Engineer: A phenylalanine on one of the target's strands lies against a patch of alanines on our nanobody. The target is an NADP oxidoreductase coenzyme F420-dependent family protein from Mycobacteriaceae.

Its sequence is: MLFSVYWPRLPAVLSATGPIAGKIVIDTMNPLRVDEHFQHSHDLEFMARSSTTEKLQRELPDARVVKAFSTMPSQLLDIRLWHDTPTPPPVFLAGDDTAAKAVVATLARDAGFTALDTGHAAAARSIEQLGVLTHQVGKHNFGGEYQNLAPAILRAGPAVAIGAK

The starting nanobody is: QVQLQESGGGLVQAGGSLRLSCAASAAIPGLNAVGWYRQAPGKERAAAAAASSFGSTAAADSVKGRFTISRDNAKNTVYLQMNSLKPEDTAVYYCAASEGNSSEVKYWGQGTQVTVSS

Computed backbone of the complex, before any changes:
């Protein structure tokens, strides 16, 4: 289990050395490949048909795998950096275990972030594509610097109904 | 604070084998790439082998076919299997890790000496 903000709580190490049945495992990974020049990039072929979350759940079938904390590097998972930001980036969640997602959502909220559920484990594919998008935005708009970027969801307010009284 | 610790270095005859291990003191958030770098006497530190988060690997041409990198994500540990060692492989070997989607190294180990005698 990997937590980006609260690393002293690493049950993933204990899960790896002992029984992991019923344990919550947080997947913070992105599906990268490395080329012959030691450059890392998203593995787009793998991403077309899978996710790190689905792969990890298959490797740990008795674990309760939850995708979380994967759309920001750890340096941005400090709510104090966002105090002047009207819409801080949320933590996106995916996984097949509703109760495990609720636990991880509580951890995200305790850290000061909103948590947005995206659905079953296969929704992790969409979350991982946000990493691709963030990299592309950094490349084309910020001179290749994407380490300080994080995606957010803006929600518009409802329209005011005319004559509603 | 994350620290990387190498082990398994030492003195070995040419043609021999060594296995290096790199363990992280804590899991690194978003850790997606790990690698082994080496610095021979009088030379700059250079990449020897790297692994991605789920099994993609690369090796420098000088060690390709002889060095194999692997990782155990459950143990948060990376291994470098070095076979058919040559005197030119003599170097300090450093474990390195990036964070997030970056190829840039953020964490370095202290290094372990590998010495290959004739």
């Amino acid at each position: 289990m990997l937590f980006s903000v609260y690393w002293p709580r690493l049950p993933a190490v204990l899960s790896a050395t002992g029984p992991i049945a019923g344990k919550i495992v947080i997947d913070t990974m992105n599906p990268l490949r490395v080329d012959e020049h030691f450059q890392h990039s998203h593995d787009l072929e793998f991403m077309a048909r899978s996710s790190t979350t689905e792969k990890l759940q298959r490797e740990l079938p008795d674990a309760r795998v939850v995708k979380a904390f994967s759309t920001m590097p750890s340096q941005l998972l400090d709510i104090r950096l966002w105090h002047d930001t009207p819409t801080p980036p949320p933590v996106f969640l995916a996984g097949d275990d509703t109760a495990a997602k609720a636990v991880v959502a509580t951890l995200a909220r305790d850290a000061g972030f909103t948590a947005l559920d995206t659905g079953h484990a296969a929704a992790a594919r969409s979350i991982e594509q946000l990493g691709v998008l963030t990299h592309q935005v950094g490349k084309h708009n910020f001179g290749g610097e994407y380490q300080n970027l994080a995606p957010a969801i803006l929600r518009a307010g409802p329209a005011v109904a005319i004559g509603a009284k | 604070q994350v620290q990387l610790q190498e082990s398994g270095g030492g003195l070995v005859q040419a043609g021999g084998s060594l296995r290096l291990s790199c363990a992280a003191s804590a899991a690194i958030p978003g850790l997606n790439a790990v690698g082994w770098y080496r610095q021979a006497p009088g030379k700059e530190r250079a990449a020897a082998a790297a692994a991605s988060s789920f099994g993609s690997t690369a090796a420098a041409d000088s060690v390709k076919g002889r060095f194999t990198i692997s990782r155990d994500n459950a143990k948060n540990t990376v291994y470098l299997q070095m076979n058919s060692l040559k005197p030119e492989d003599t170097a300090v070997y450093y474990c390195a890790a990036s964070e997030g989607n970056s190829s840039e190294v953020k964490y370095w180990g202290q290094g372990t000496q590998v010495t290959v005698s004739s």

How do they meet?

Analyst: That phenylalanine is the target's F38, and it rests on binder A47, A50 and A58, numbering sequentially along each chain and not by an antibody scheme. The binder's CDR2 hydrogen-bonds to the target backbone at N30, L32 and V34, while CDR3 reaches target H40, S74 and Q147. All structures and binding outcomes here are predictions, with no measurements behind them. Each mutant is made from, and compared with, the best design so far, which we call the template.

Engineer: True or false: the I28E mutant would outperform the template in binding the target.

Analyst: False, the two are predicted to roughly tie. Binder I28, in CDR1, has no stable contact with the target. The glutamate mutant makes a backbone hydrogen bond to target R9, and the binder shifts to touch target F38 and Q39 with further residues. These extra contacts bring no evident benefit, so the template stays.

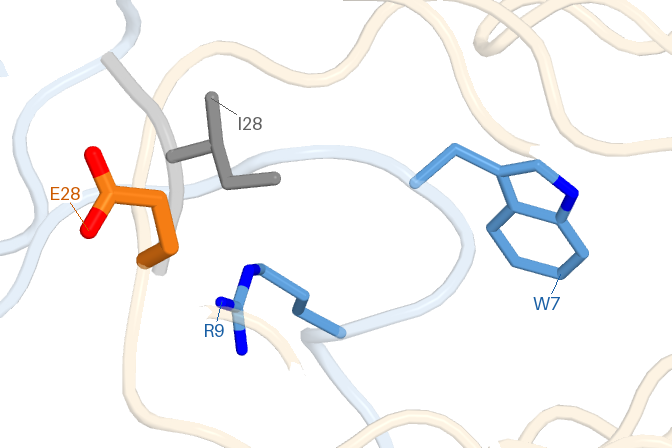
Binder change I28E with target W7 and R9, showing the old side chain in gray, the new one in orange and target residues in blue. These views use one predicted model apiece and draw its polar contacts as dashes; the text counts only contacts that most of the models share.

Engineer: Would I28L together with A33I make the binder better?

Analyst: Probably, yes, and this mutant becomes the template. Binder position 28 still makes no lasting contact. Binder A33 touches only target H40, whereas isoleucine also reaches target L32. The pose moves, bringing binder P29 to target L56, binder A50 to target V34, and binder N101 into a hydrogen bond with the backbone of target N30. A larger hydrophobic side chain plausibly fills space beside the target's leucine, but the changes come together, so neither can take sole credit.

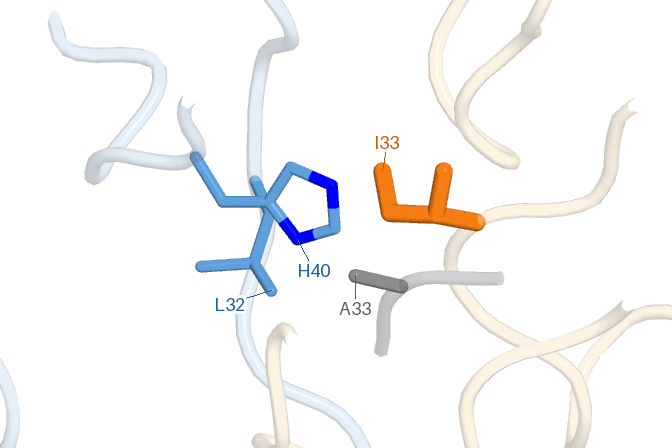
Binder change A33I with target L32 and H40.

Engineer: What's the verdict on F54W?

Analyst: Unfavourable, with weaker predicted binding. Binder F54, in CDR2, nestles among target N30, P31, L32, F46, T52 and K55. The tryptophan mutant cannot be placed reliably, so its contacts are unknown. My inference is that this hollow has too little room for the larger ring system. The template is unchanged.

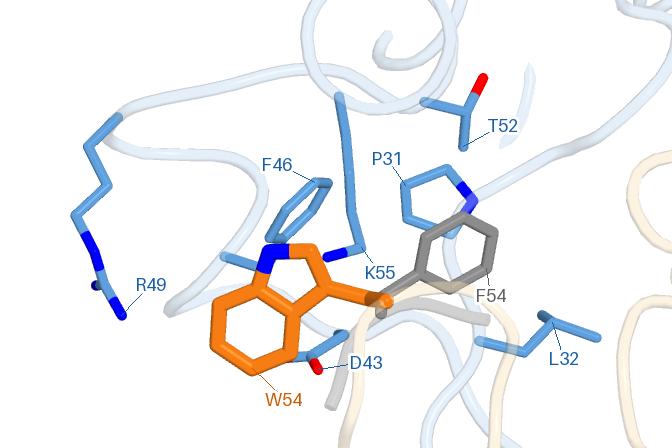
Binder change F54W, laid onto the template's pose, with target P31, L32, F46, T52 and K55.

Engineer: True or false: I33S with A58K would cost the binder some of its binding.

Analyst: True, a large loss is predicted, and neither change is kept. In the template, binder I33 lies against target L32 and H40, and binder A58 against target V34 and F38. The mutant has no trustworthy pose. Serine removes hydrophobic bulk, while lysine puts a long, charged chain at a nonpolar patch, so either could contribute.

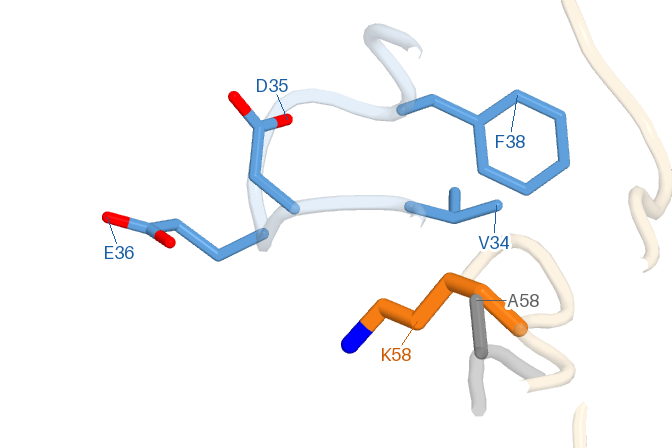
Binder change A58K with target V34, D35, E36 and F38.

Engineer: Estimate whether S53Y improves, impairs or maintains binding.

Analyst: It is predicted to improve it, and joins the template. Binder S53, in CDR2, only grazes target M29 and K55. Tyrosine lies against target M29, K55, L56 and E59, and hydrogen-bonds to that glutamate. It probably suits this mixed surface because its ring covers the nonpolar parts while its hydroxyl can pair with an acid.

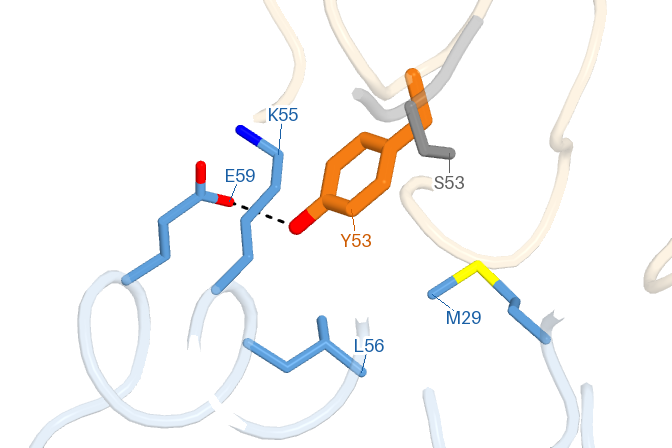
Binder change S53Y with target M29, K55, L56 and E59.

Engineer: True or false: I33S on its own would outperform the template.

Analyst: False, it is expected to underperform, so the isoleucine stays. Binder I33, in CDR1, contacts target L32 and H40. In a shifted pose, serine touches target V34, F38 and H40 and hydrogen-bonds to the histidine, but leaves the leucine. Binder A60 also parts from target F38, and binder S103 stops packing against target H40. The new hydrogen bond apparently does not make up for the lost hydrophobic fit.

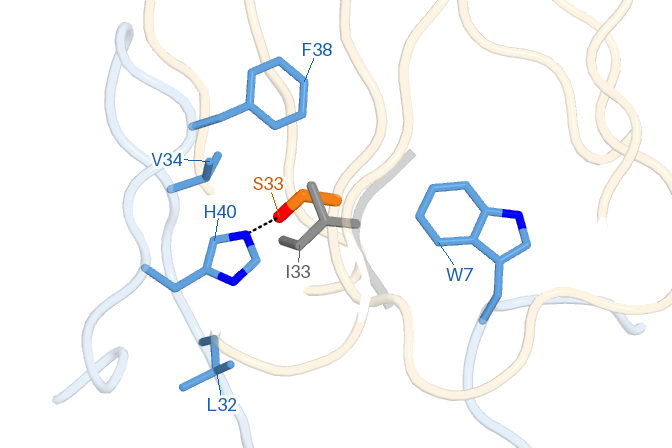
Binder change I33S with target L32, V34, F38 and H40.

Engineer: Would S56I make the binder better?

Analyst: Probably not; it looks far worse in the predictions and is dropped. Binder S56, in CDR2, sits against target R33 and hydrogen-bonds to the backbone of target V34. No dependable pose emerges for the mutant. Isoleucine is bulkier and has no hydroxyl, so it may both remove that bond and crowd the target strand.

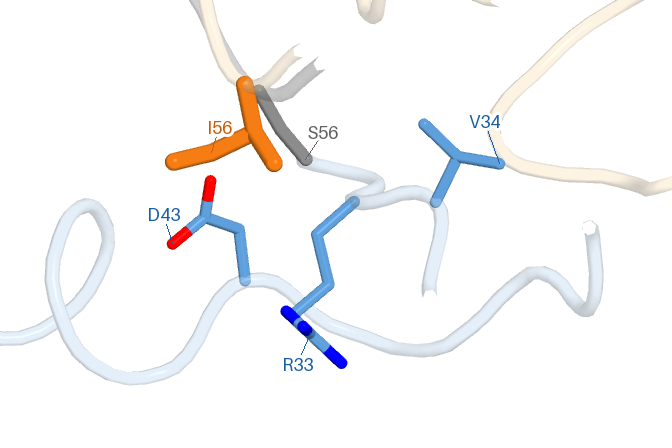
Binder change S56I, laid onto the template's pose, with target R33, V34 and D43.

Engineer: What's the verdict on N101A?

Analyst: Unfavourable, with weaker modelled binding. Binder N101, in CDR3, hydrogen-bonds to the backbone of target T28 and N30 and leans on target M29 and N30. Alanine touches target L32 instead, and the pose moves, giving binder S102 a backbone hydrogen bond to target H40. The amide probably helps hold CDR3 against the target loop, which a methyl group cannot do. The template keeps its asparagine.

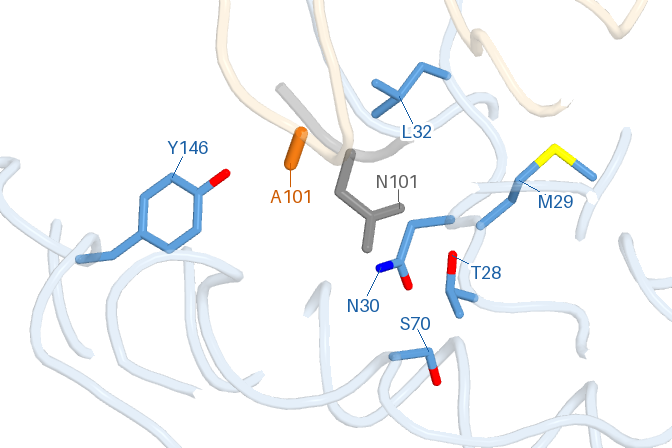
Binder change N101A with target T28, M29, N30 and L32.

Engineer: True or false: N32R with Y53N would cost the binder some of its binding.

Analyst: True, and the computed loss is large, so both are discarded. Binder N32, in CDR1, hydrogen-bonds to the backbone of target N30 and touches target L32. Arginine keeps the leucine contact and adds target H40, but gives up the bond. At binder position 53, asparagine merely brushes target N30 and L32, without the tyrosine's packing or its bond to target E59. The pose shifts too. Losing the tyrosine is a plausible cause, but this pair cannot separate it from the arginine's effect.

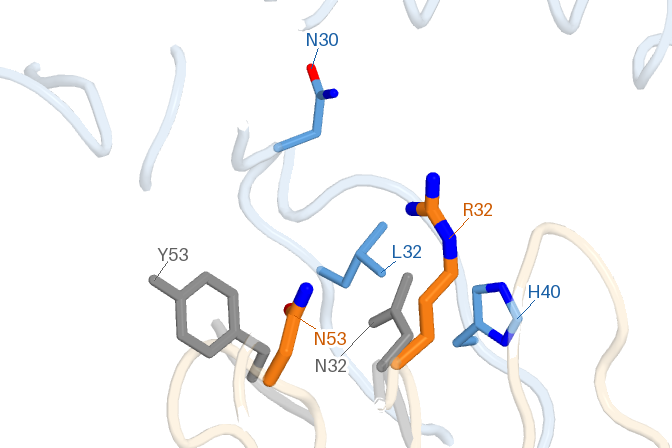
Binder changes Y53N and N32R, with the old binder laid onto the new pose, beside target N30, L32 and H40.

Engineer: Estimate whether S103D improves, impairs or maintains binding.

Analyst: It is expected to impair it, and the serine remains. At this CDR3 position, both serine and aspartate rest against target H40 and make a backbone hydrogen bond to it. The contacts therefore don't explain the result.

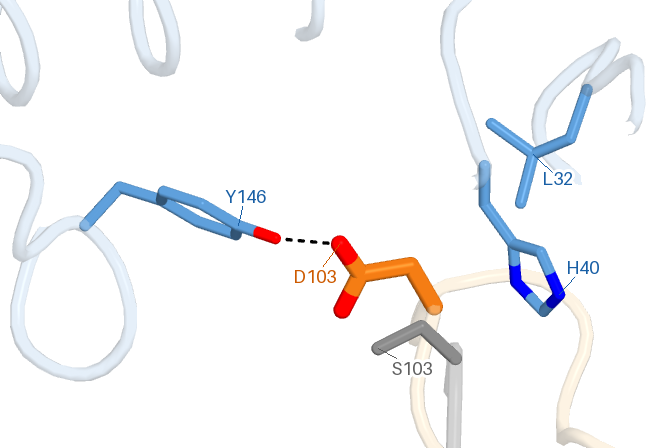
Binder change S103D with target L32, H40 and Y146.

Engineer: True or false: the S52R mutant would outperform the template.

Analyst: False, it is predicted to fall far short and is not carried forward. Binder S52, in CDR2, hydrogen-bonds to the backbone of target L32. With arginine, the binder's placement is too uncertain to read contacts from. A position so close to the target backbone probably suits a short polar side chain better than a long, charged one.

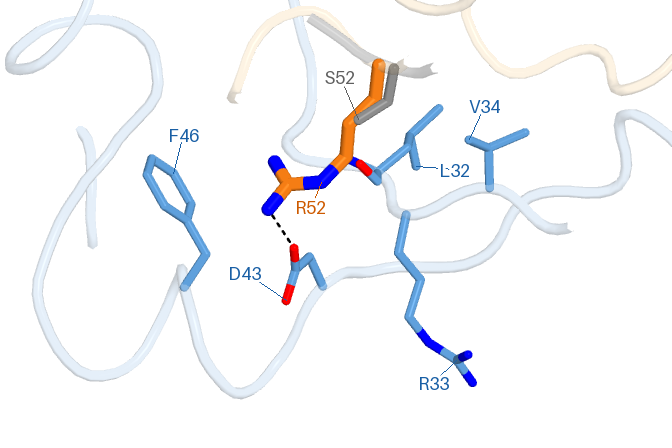
Binder change S52R with target L32, R33, V34, D43 and F46.

Engineer: Would I33D with F54R make the binder better?

Analyst: Probably not; modelled binding looks much worse, and the template stands. Binder I33 covers target L32 and H40, and binder F54 occupies the hollow around target P31 and F46. The mutant finds no convincing pose. Both changes bring charge to largely nonpolar contacts, where shedding water could be costly, though their separate effects are unknown.

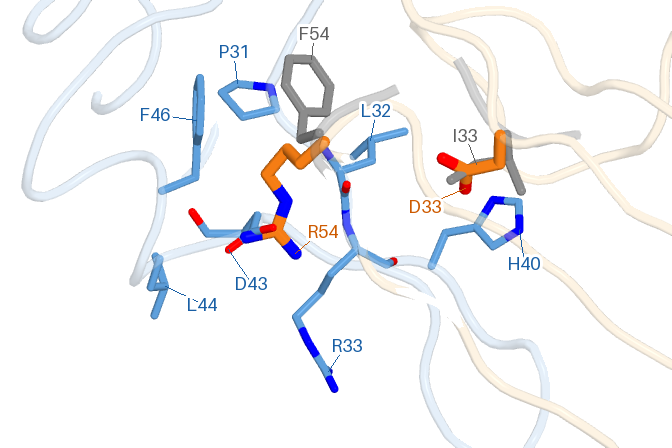
Binder changes F54R and I33D, laid onto the template's pose, with target P31, L32, H40 and F46.

Engineer: What's the verdict on P29S with G100Y?

Analyst: Unfavourable, with far weaker predicted binding, so neither is adopted. Binder position 29, in CDR1, only skims target M29 and L56 as either proline or serine. Binder G100, in CDR3, hardly meets target L32, while tyrosine settles against target T28 in an altered pose. These contacts don't account for so large a drop. Proline restricts a backbone and glycine permits unusual turns, so either change might disturb the shape of its loop.

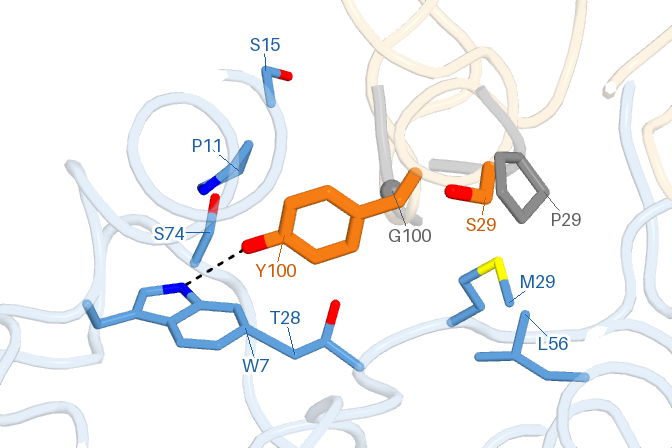
Binder changes G100Y and P29S with target T28, M29, L56 and S74.

Engineer: True or false: F54P would cost the binder some of its binding.

Analyst: False; it gains predicted binding and becomes the template. Proline keeps the phenylalanine's contacts with target P31, F46 and K55, but not those with target N30, L32 and T52. As the pose adjusts, binder Y53 forms a backbone-to-backbone hydrogen bond with target L32, binder S52 packs against the same leucine, and binder N32 meets target M29. Binder A50 loses target V34. The small, rigid ring may let CDR2 settle closer to the target strand, which would also fit tryptophan's poor showing here.

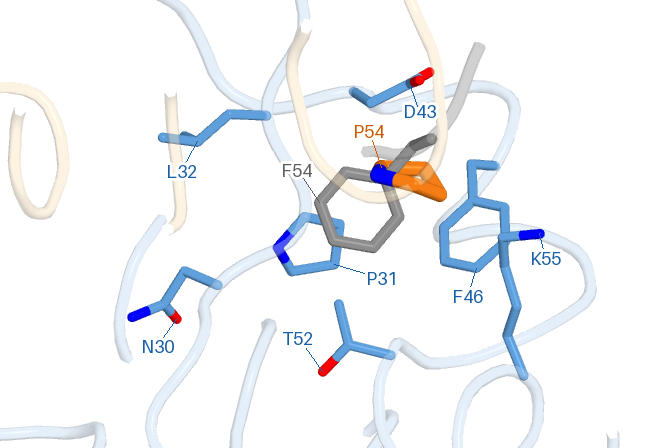
Binder change F54P with target N30, P31, L32, F46, T52 and K55.

Engineer: Estimate whether Y53I improves, impairs or maintains binding.

Analyst: It is predicted to impair it, so the tyrosine is retained. In this template, binder Y53 lies against target M29, T52, K55, L56 and E59, and hydrogen-bonds to target E59 and the backbone of target L32 and L56. Isoleucine keeps only the packing with target M29 and T52. Binder S52 also loses its packing against target L32, and binder P54 its contact with target K55. Hydrophobicity alone seems insufficient without tyrosine's reach and hydroxyl.

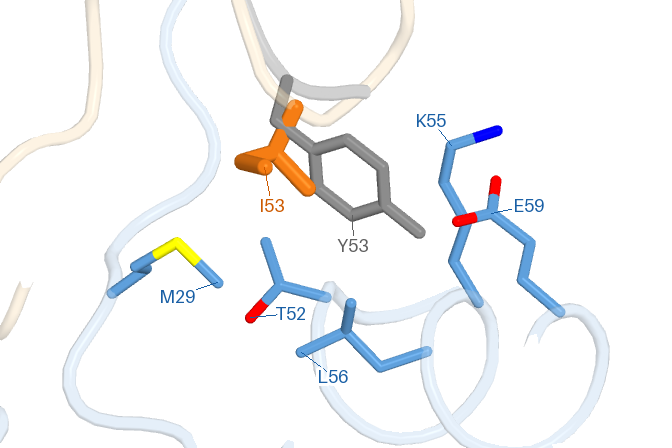
Binder change Y53I with target M29, T52, K55, L56 and E59.

Engineer: Which design comes out best overall?

Analyst: The one carrying I28L, A33I, S53Y and F54P. It is predicted to bind far better than the starting nanobody, with moderate confidence in its modelled interface.

Its sequence is: QVQLQESGGGLVQAGGSLRLSCAASAALPGLNIVGWYRQAPGKERAAAAAASYPGSTAAADSVKGRFTISRDNAKNTVYLQMNSLKPEDTAVYYCAASEGNSSEVKYWGQGTQVTVSS

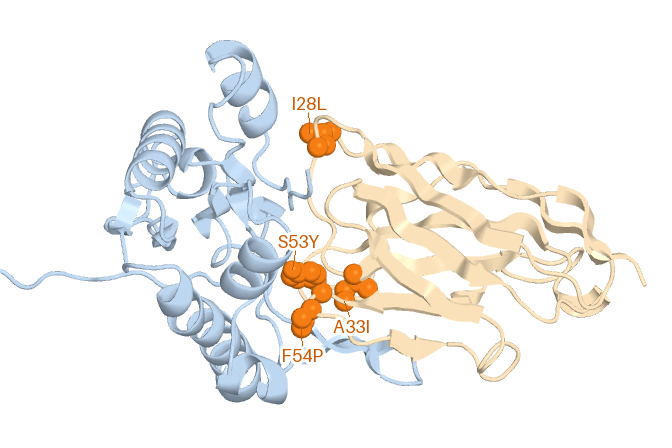
The whole final complex, with the target in pale blue, the binder in pale orange and the side chains that differ from the start as orange spheres.

Engineer: What does this target want from a binder?

Analyst: The predictions favour a CDR2 that fits closely along target L32 to V34. That means small hydrogen-bonding side chains at binder positions 52 and 56, a compact proline at 54, and a tyrosine at 53 that reaches the target helix around L56 and E59. They also favour a hydrophobic isoleucine at binder position 33, against target L32 and H40. In CDR3, asparagine fares better than alanine at 101, and serine better than aspartate at 103.

The best design also keeps binder A47, A50 and A58 against target F38, along with binder P29, N32 and G100, although no single change isolates their value. On the binder, the predictions argue against bulk at 52 and 56, tryptophan at 54, serine at 33 and isoleucine at 53. Charge at 32, 33, 54 or 58 also looks risky, but that evidence comes only from paired changes.